# Mutating a nanobody against a HicB family protein

The starting design is a 119-residue nanobody that sits across the strands and a helix of a bacterial HicB family protein. Its CDR1 and CDR2 loops lie mainly over the strands, while CDR3 pairs with a strand backbone and reaches the acidic helix.

Target sequence: MMKYKGYTGHVKYDDEAKIFHGEVLGIKDVATFQGTTVEEIEQAFKDSVDDYLAFCKERGEEPDRPFSGKFNLRIPPELHAKLSIAAQLQGESLNNYITKMLHKFVA

Starting nanobody: QWQLVESGGGLVQAGGSLRLSCTASGFTFRIYYFGWYRQTAGNEREWVAFIGYRGGTKYADSVKGRFTISRDNAKNTVYLQMNSLKPEDTAVYYCAASNYWYRGRFRYWGQGTPVTVSS

Predicted complex (target, then binder):
């Protein structure tokens, strides 16, 4: 999938229309783009993101952030304690330790 | 260099008809969304009609049943057939185009063609 300025573009081939059709992921409203070649669809994606950001700025609206890296997690207190102790023993913040563990599992 | 050029505007009596054309060049016409907008002095542009690259259409309530948007990919042209015209349809009509879309925003705009509907 294409990436630009923190946004991800998902593209599929529309064989009836003989074009590439794309969507910008993680935006609350629908944002689409089209192209007929790899170069055209890549540029259309970048242009759609730039226009979305410009639109948000013009209206004084905060852009949607598809994946901020922040989320709320509820875990058993025993697991929380184990993670905290493990991070401390490694000389790492809890956040860094958990990030390393998650990288190993999600690749 | 791409272009959008509107034509077909003019003076017409109330109840009459007019067909606007928008000829596009310098880009791949068939992947574009097109719209017609209109503007009176001192007001913001008002959306009139939309046509997608697959031919789907949408209309503002004020023109439903009277206006028809269409496209001819072979001629790189979008049309607005305006029937049963009223004095309140008097405006400068603009063609708009984009190969990306978010909340009705269009990337490219023509220079406009004036339409006057007299009573």
């Amino acid at each position: 999938m294409m990436k630009y300025k923190g946004y991800t573009g998902h593209v599929k081939y529309d064989d009836e229309a003989k074009i590439f059709h794309g969507e910008v992921l993680g935006i609350k409203d629908v944002a689409t783009f089209q192209g007929t070649t790899v170069e055209e669809i890549e540029q259309a994606f970048k242009d759609s993101v730039d226009d979305y950001l410009a639109f948000c700025k013009e209206r004084g609206e905060e852009p949607d952030r598809p994946f901020s890296g922040k989320f709320n997690l509820r875990i058993p207190p025993e697991l929380h304690a184990k993670l905290s102790i493990a991070a401390q023993l490694q000389g790492e913040s809890l956040n860094n330790y958990i990030t390393k563990m998650l990288h190993k599992f999600v690749a | 260099q791409w272009q959008l050029v509107e034509s077909g505007g003019g003076l017409v009596q109330a109840g009459g008809s007019l067909r606007l054309s928008c000829t596009a060049s310098g880009f791949t016409f068939r992947i574009y969304y097109f719209g017609w907008y209109r503007q009176t002095a001192g007001n913001e542009r008002e959306w009139v009609a939309f046509i997608g690259y697959r031919g789907g259409t949408k209309y503002a309530d004020s023109v439903k049943g009277r206006f028809t948007i269409s496209r001819d990919n072979a001629k790189n042209t979008v049309y607005l057939q305006m029937n049963s015209l009223k004095p309140e349809d008097t405006a400068v009509y603009y063609c708009a185009a984009s190969n990306y879309w978010y909340r009705g925003r269009f990337r490219y705009w023509g220079q406009g063609t004036p339409v006057t509907v007299s009573s």

All structures and binding effects here are computed, not measured. Numbering runs sequentially along each chain, not by an antibody scheme, and residues belong to the nanobody unless marked as the target's. Each candidate is made from the parent, the best design so far, and replaces it only after a predicted gain.

## Asparagine 99 to phenylalanine, tyrosine 100 to arginine, arginine 103 to lysine

Asn99 hydrogen-bonds to target Gln34, Tyr100 lies against target Phe33, Asp47, Ser48 and Asp51, and Arg103 pairs with target Asp29 and Glu61. What happens when all three change?

Result: Predicted affinity decreases sharply. The candidate has no reliable modelled placement, so its contacts cannot explain the loss.

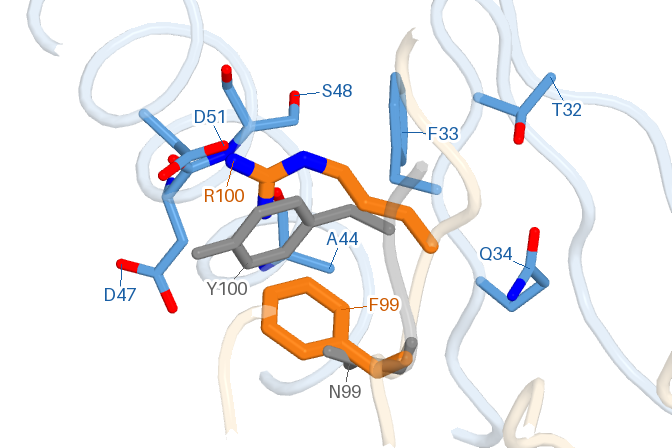
Mutations to Arg100 and Phe99, overlaid on the parent's pose near target Phe33 and Gln34, with old side chains gray, new ones orange and target residues blue. The close-ups each come from a single predicted structure, whose polar contacts are dashed; the text goes by what most predictions agree on, which may be fewer bonds.

## Isoleucine 31 to serine

Ile31 touches target Ile19, Gln34 and Gly35. How does a small polar residue compare?

Result: The mutation is predicted to be advantageous and joins the parent. Ser31 still meets target Ile19 and Gly35, while Thr28 now touches target Thr36 and Arg30 rests on target Lys18. Asn99 loses one hydrogen bond, but the smaller side chain may let CDR1 settle closer.

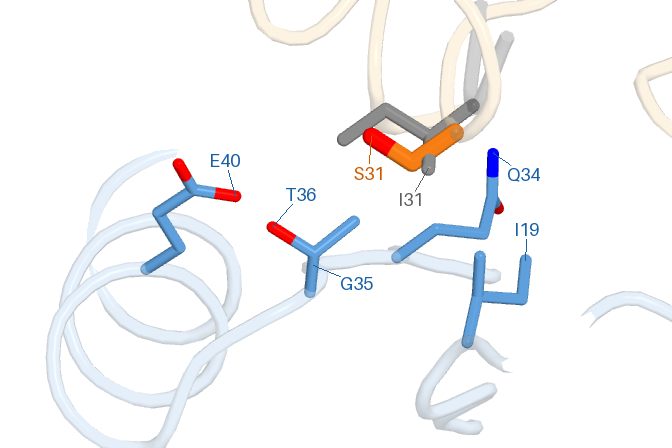
Isoleucine 31 to serine, beside target Ile19, Gln34 and Gly35.

## Threonine 28 to arginine, asparagine 99 to leucine, arginine 105 to lysine

Thr28 hydrogen-bonds to target Glu40 and Asn99 to target Gln34, while Arg105 forms salt bridges with target Asp51 and Glu58. How do the replacements fare?

Result: A large predicted loss follows, with no dependable pose. Leucine cannot make asparagine's side-chain hydrogen bond, which is one possible cause.

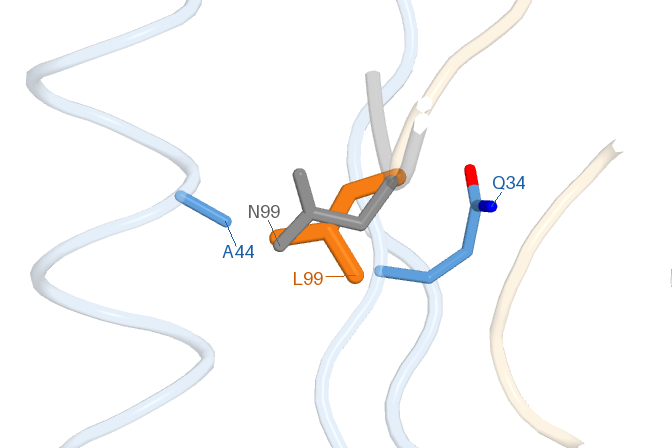
Asparagine 99 to leucine, overlaid on the parent's pose near target Gln34 and Ala44.

## Tyrosine 53 to methionine, arginine 54 to asparagine, arginine 103 to tyrosine

Tyr53 hydrogen-bonds to target Asp14 and His21. Arg54 pairs with target Asp14 and Glu16, and Arg103 with target Asp29 and Glu61. What do three neutral substitutes do?

Result: They are predicted to be very damaging. No trustworthy complex emerges, perhaps because two loops give up polar contacts together.

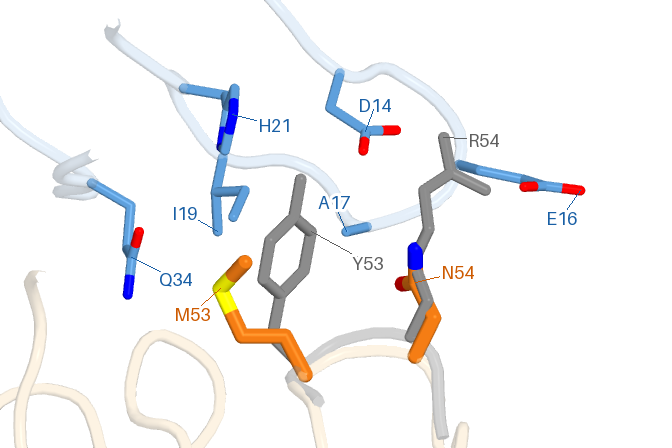
Mutations to Met53 and Asn54, near target Asp14, Glu16 and His21.

## Tyrosine 33 to threonine, asparagine 99 to tyrosine, arginine 105 to tyrosine

Tyr33 and Asn99 both meet target Gln34, and Arg105 contacts target Asp51, Phe55 and Glu58. What follows from removing one ring and adding two?

Result: Predicted affinity decreases steeply, and the placement is uncertain. Crowding at position 99 or lost charge at 105 could contribute.

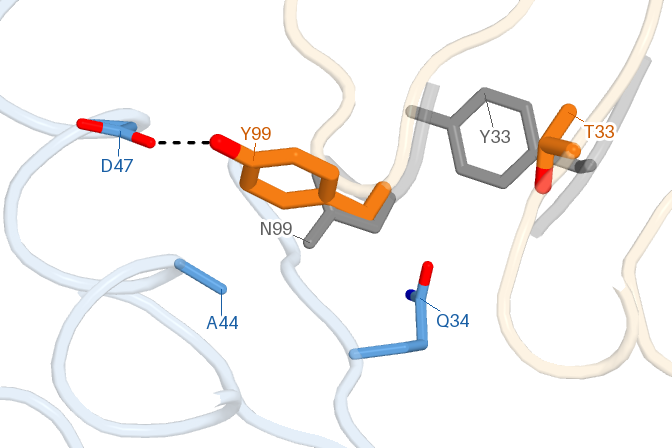
Mutations to Tyr99 and Thr33, near target Gln34, Ala44 and Asp47.

## Arginine 103 to serine

Arg103 rests on target Phe55 and pairs with target Asp29 and Glu61, but lies near the like-charged target Arg59. Which way does removing its charge tip the balance?

Result: This is a predicted loss. Ser103 keeps only target Phe55, and Tyr102 and Arg105 shed some packing. Arginine's attraction and reach probably outweigh the repulsion.

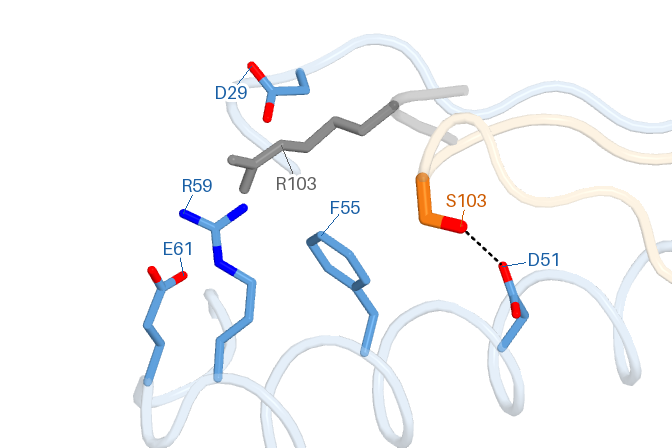
Arginine 103 to serine, among target Asp29, Phe55, Arg59 and Glu61.

## Serine 31 to glycine, arginine 54 to lysine, tyrosine 102 to tryptophan

Ser31 touches target Ile19 and Gly35, Arg54 pairs with target Asp14 and Glu16, and Tyr102 nestles among target Ile27, Asp29, Ala31, Tyr52 and Phe55. How do related side chains perform?

Result: The predicted loss is large. Gly31 only grazes the target, and Lys54 retains just target Asp14. Trp102 trades target Ile27 and Asp29 for target Asp51, suggesting that the bigger ring fits differently, though its effect is not isolated.

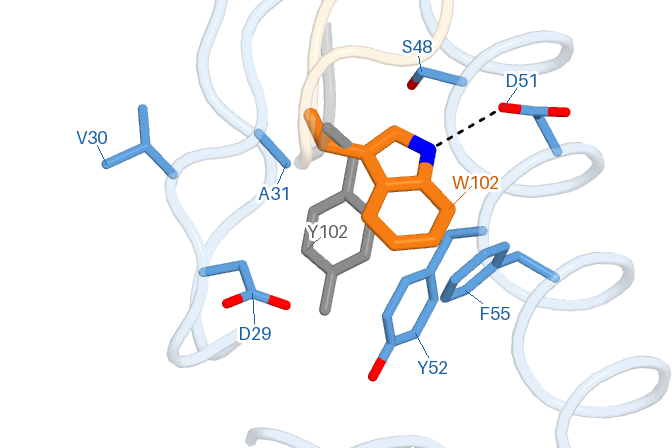
Tyrosine 102 to tryptophan, among target Asp29, Ala31, Asp51 and Tyr52.

## Tyrosine 53 to histidine, tyrosine 100 to histidine, arginine 103 to phenylalanine

Tyr53 covers target Ala17, Ile19 and Gln34, Tyr100 spans target Phe33 and the helix, and Arg103 engages target Asp29, Phe55 and Glu61. What do these new rings bring?

Result: The set is predicted to be severely damaging, and no convincing pose is found. Lost salt bridges at position 103 may be compounded by the histidines' smaller packing surfaces.

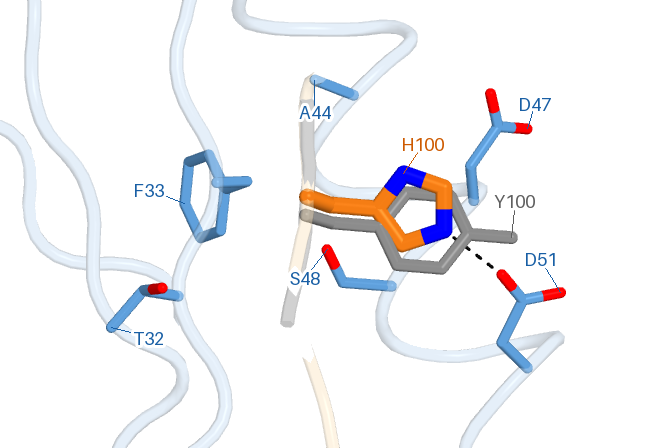
Tyrosine 100 to histidine, near target Phe33, Asp47, Ser48 and Asp51.

## Serine 31 to isoleucine, arginine 54 to glycine, tryptophan 101 to phenylalanine

Ser31 meets target Ile19 and Gly35, Arg54 pairs with target Asp14 and Glu16, and Trp101 bonds backbone to backbone with target Thr32. How does this combination compare?

Result: Predicted affinity decreases greatly. Gly54 makes no lasting contact, Phe101 keeps the backbone bond, and the packing that Thr28 and Arg30 gained with serine disappears. Restoring isoleucine probably explains part of the loss.

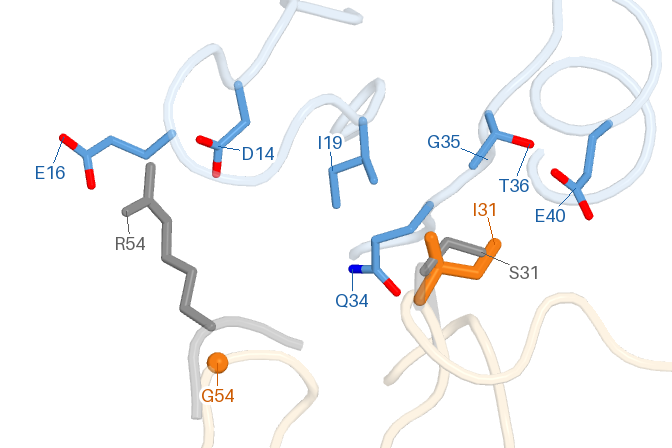
Mutations to Ile31 and Gly54, near target Asp14, Glu16, Ile19 and Gly35.

## Serine 31 to isoleucine, tyrosine 100 to glycine, tryptophan 101 to phenylalanine

Ser31 touches target Ile19 and Gly35, and Trp101 bonds to target Thr32. What if they change along with Tyr100, which leans on target Phe33 and the helix?

Result: The candidate is predicted to be damaging. Gly100 makes only faint contact, and target Asp51 swaps its salt bridge from Arg105 to Arg107. Both the missing ring and the restored isoleucine may be responsible.

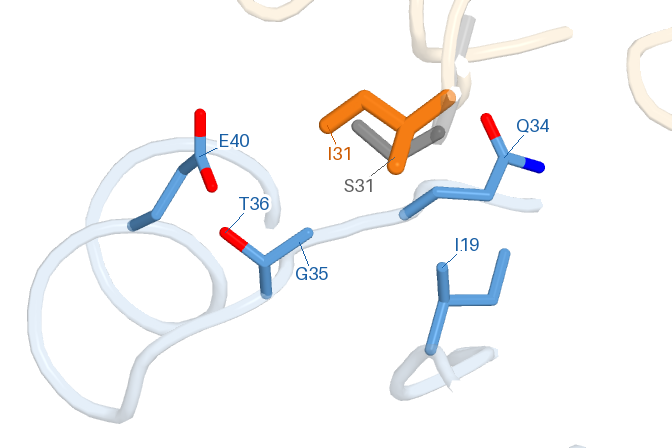
Serine 31 to isoleucine, beside target Ile19, Gln34, Gly35 and Thr36.

## Tyrosine 53 to glycine, tyrosine 102 to leucine, arginine 103 to glycine

Tyr53 bonds to target Asp14 and His21, while Tyr102 and Arg103 both contact target Asp29 and Phe55. What is the effect of trimming all three?

Result: There is a heavy predicted loss, and the nanobody cannot be placed reliably. Stripping side chains from both ends of the interface is a plausible reason.

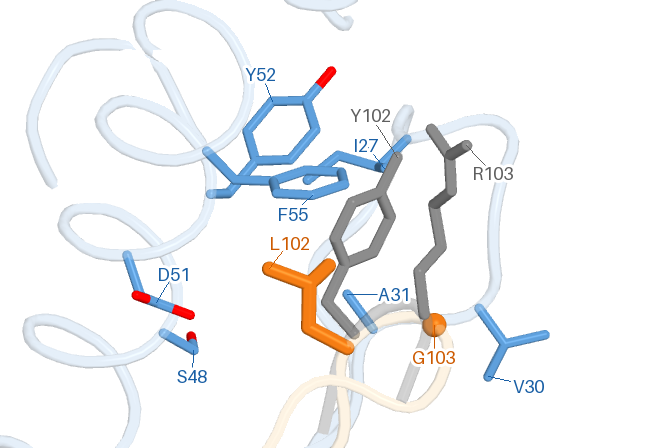
Mutations to Leu102 and Gly103, near target Ala31, Tyr52 and Phe55.

## Tyrosine 33 to phenylalanine

Tyr33 rests against target Gln34. Does its hydroxyl matter?

Result: The mutation is predicted to be tolerated, with essentially no change, and the parent stays. The new ring only brushes target Gln34, while Arg30 gains contact with target Thr36. The hydroxyl appears dispensable.

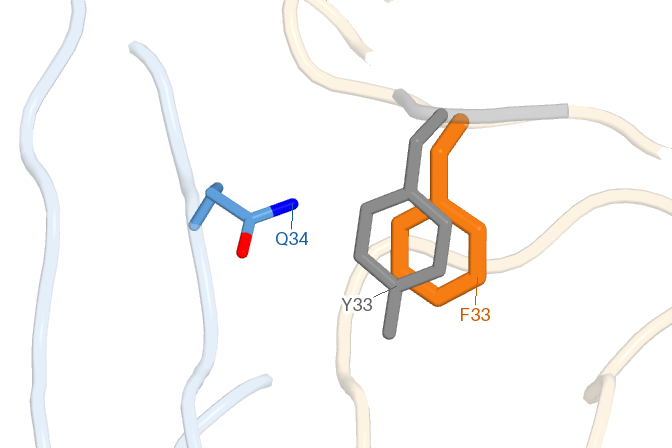
Tyrosine 33 to phenylalanine, beside target Gln34.

## Tyrosine 33 to histidine, tryptophan 101 to phenylalanine, tyrosine 102 to histidine

Tyr33 touches target Gln34, Trp101 bonds to target Thr32, and Tyr102 lies among target Ile27, Asp29, Ala31, Tyr52 and Phe55. How do three smaller rings fare?

Result: Predicted affinity increases, and all three mutations carry forward. His102 hydrogen-bonds to target Asp29 while keeping most of the packing, Phe101 holds the backbone bond, and His33 makes little contact. Ser31 gains a hydrogen bond to target Glu40, though Arg103 loses target Glu61. A compact polar ring may suit the partly acidic, partly aromatic pocket around position 102, but no mutation earns the credit alone.

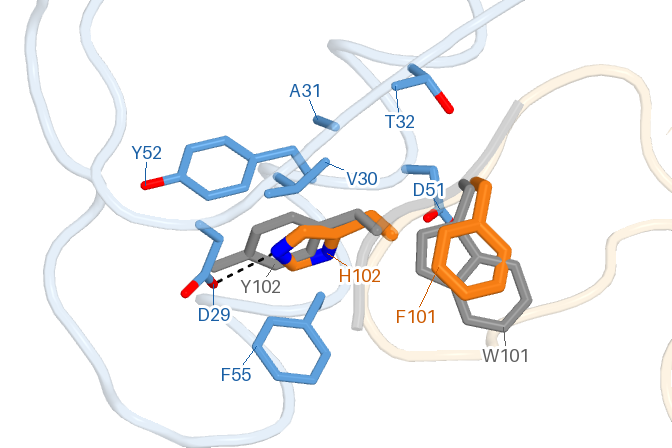
Mutations to His102 and Phe101, near target Asp29, Thr32, Tyr52 and Phe55.

## Arginine 30 to isoleucine, arginine 54 to asparagine, phenylalanine 101 to leucine

Arg30 hydrogen-bonds to the backbone of target Ala17 and Lys18, Arg54 pairs with target Asp14 and Glu16, and Phe101 bonds to target Thr32. What happens without two charges and a ring?

Result: A predicted gain makes this candidate the parent. Ile30 lies against target Ile19 and Thr36, Asn54 has no stable contact, and Leu101 preserves the backbone bond. Thr28 and Asn99 gain hydrogen bonds to target Glu40 and Gln34, respectively. These bonds and isoleucine's nonpolar packing may more than repay the lost arginine contacts.

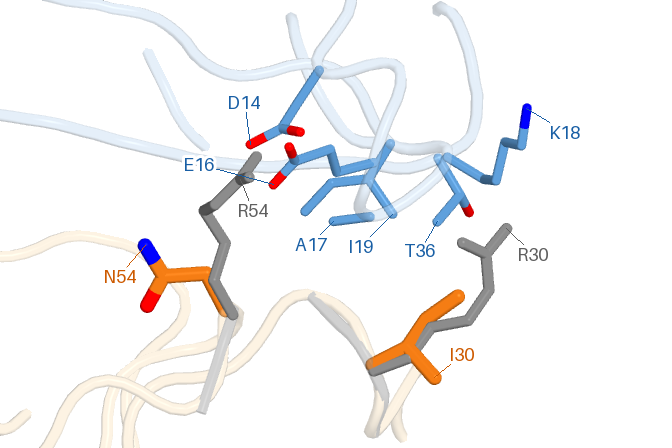
Mutations to Ile30 and Asn54, near target Asp14, Glu16, Ile19 and Thr36.

## Histidine 33 to tyrosine

In this parent, His33 touches and hydrogen-bonds to target Gln34. What does restoring tyrosine do?

Result: Predicted affinity is about unchanged, so histidine remains. Tyr33 bonds to target Thr32 and Gln34, but Tyr53 and Asn99 give up some contact, possibly cancelling the benefit.

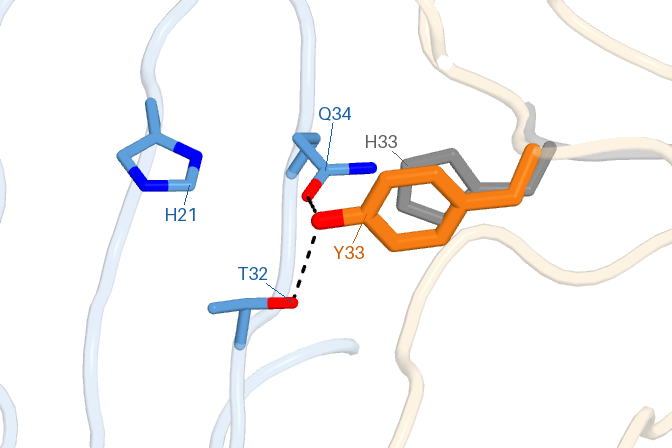
Histidine 33 to tyrosine, beside target His21, Thr32 and Gln34.

## Histidine 102 to methionine

His102 hydrogen-bonds to target Asp29 and sits against target Ala31, Tyr52 and Phe55. How does a flexible nonpolar chain compare?

Result: This single mutation is predicted to be highly damaging. Met102 keeps only target Ala31 and Tyr52, and Ser31 loses a backbone hydrogen bond, although Arg103 regains target Glu61. The pocket seems to prefer a polar ring that reaches both target Asp29 and Phe55.

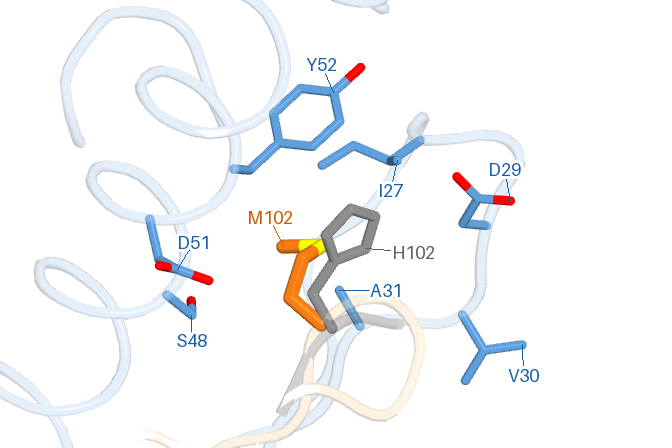
Histidine 102 to methionine, among target Asp29, Ala31 and Tyr52.

## The resulting design and what the target wants

The best design carries Ile30, Ser31, His33, Asn54, Leu101 and His102. Its predicted binding is far better than the starting design's, with moderate confidence in the modelled interface.

Final nanobody: QWQLVESGGGLVQAGGSLRLSCTASGFTFISYHFGWYRQTAGNEREWVAFIGYNGGTKYADSVKGRFTISRDNAKNTVYLQMNSLKPEDTAVYYCAASNYLHRGRFRYWGQGTPVTVSS

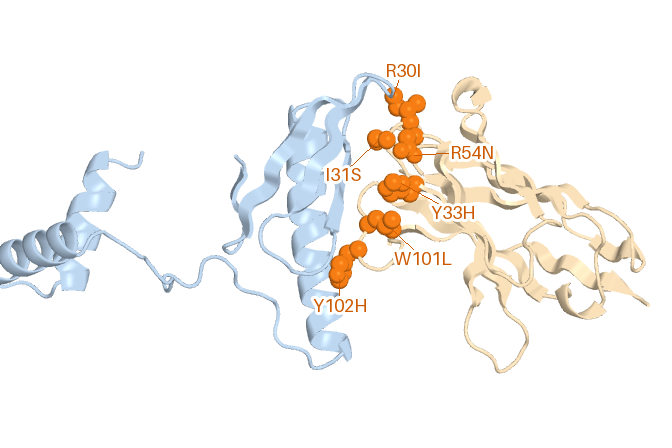
The final complex, with the target pale blue, the nanobody pale orange and mutated side chains as orange spheres.

The predictions favor an interface carried largely by CDR3, with positions 99 and 101 pairing with the backbone of target Gln34 and Thr32. Position 101 accepts tryptophan, phenylalanine or leucine. Single mutations support a small serine at 31, a polar ring such as histidine at 102, and arginine at 103 beside target Asp29. Isoleucine, methionine and serine, respectively, are best avoided there.

The predictions also favor keeping hydrogen-bonding Asn99, aromatic Tyr53 and Tyr100, and positive Arg105 against the acidic helix, although that evidence comes only from combined mutations. Nonpolar isoleucine fits at 30, position 33 accepts several rings, and position 54 can do without its charge. Bulky replacements at 99, and tryptophan or leucine at 102, appear only in candidates with large predicted losses.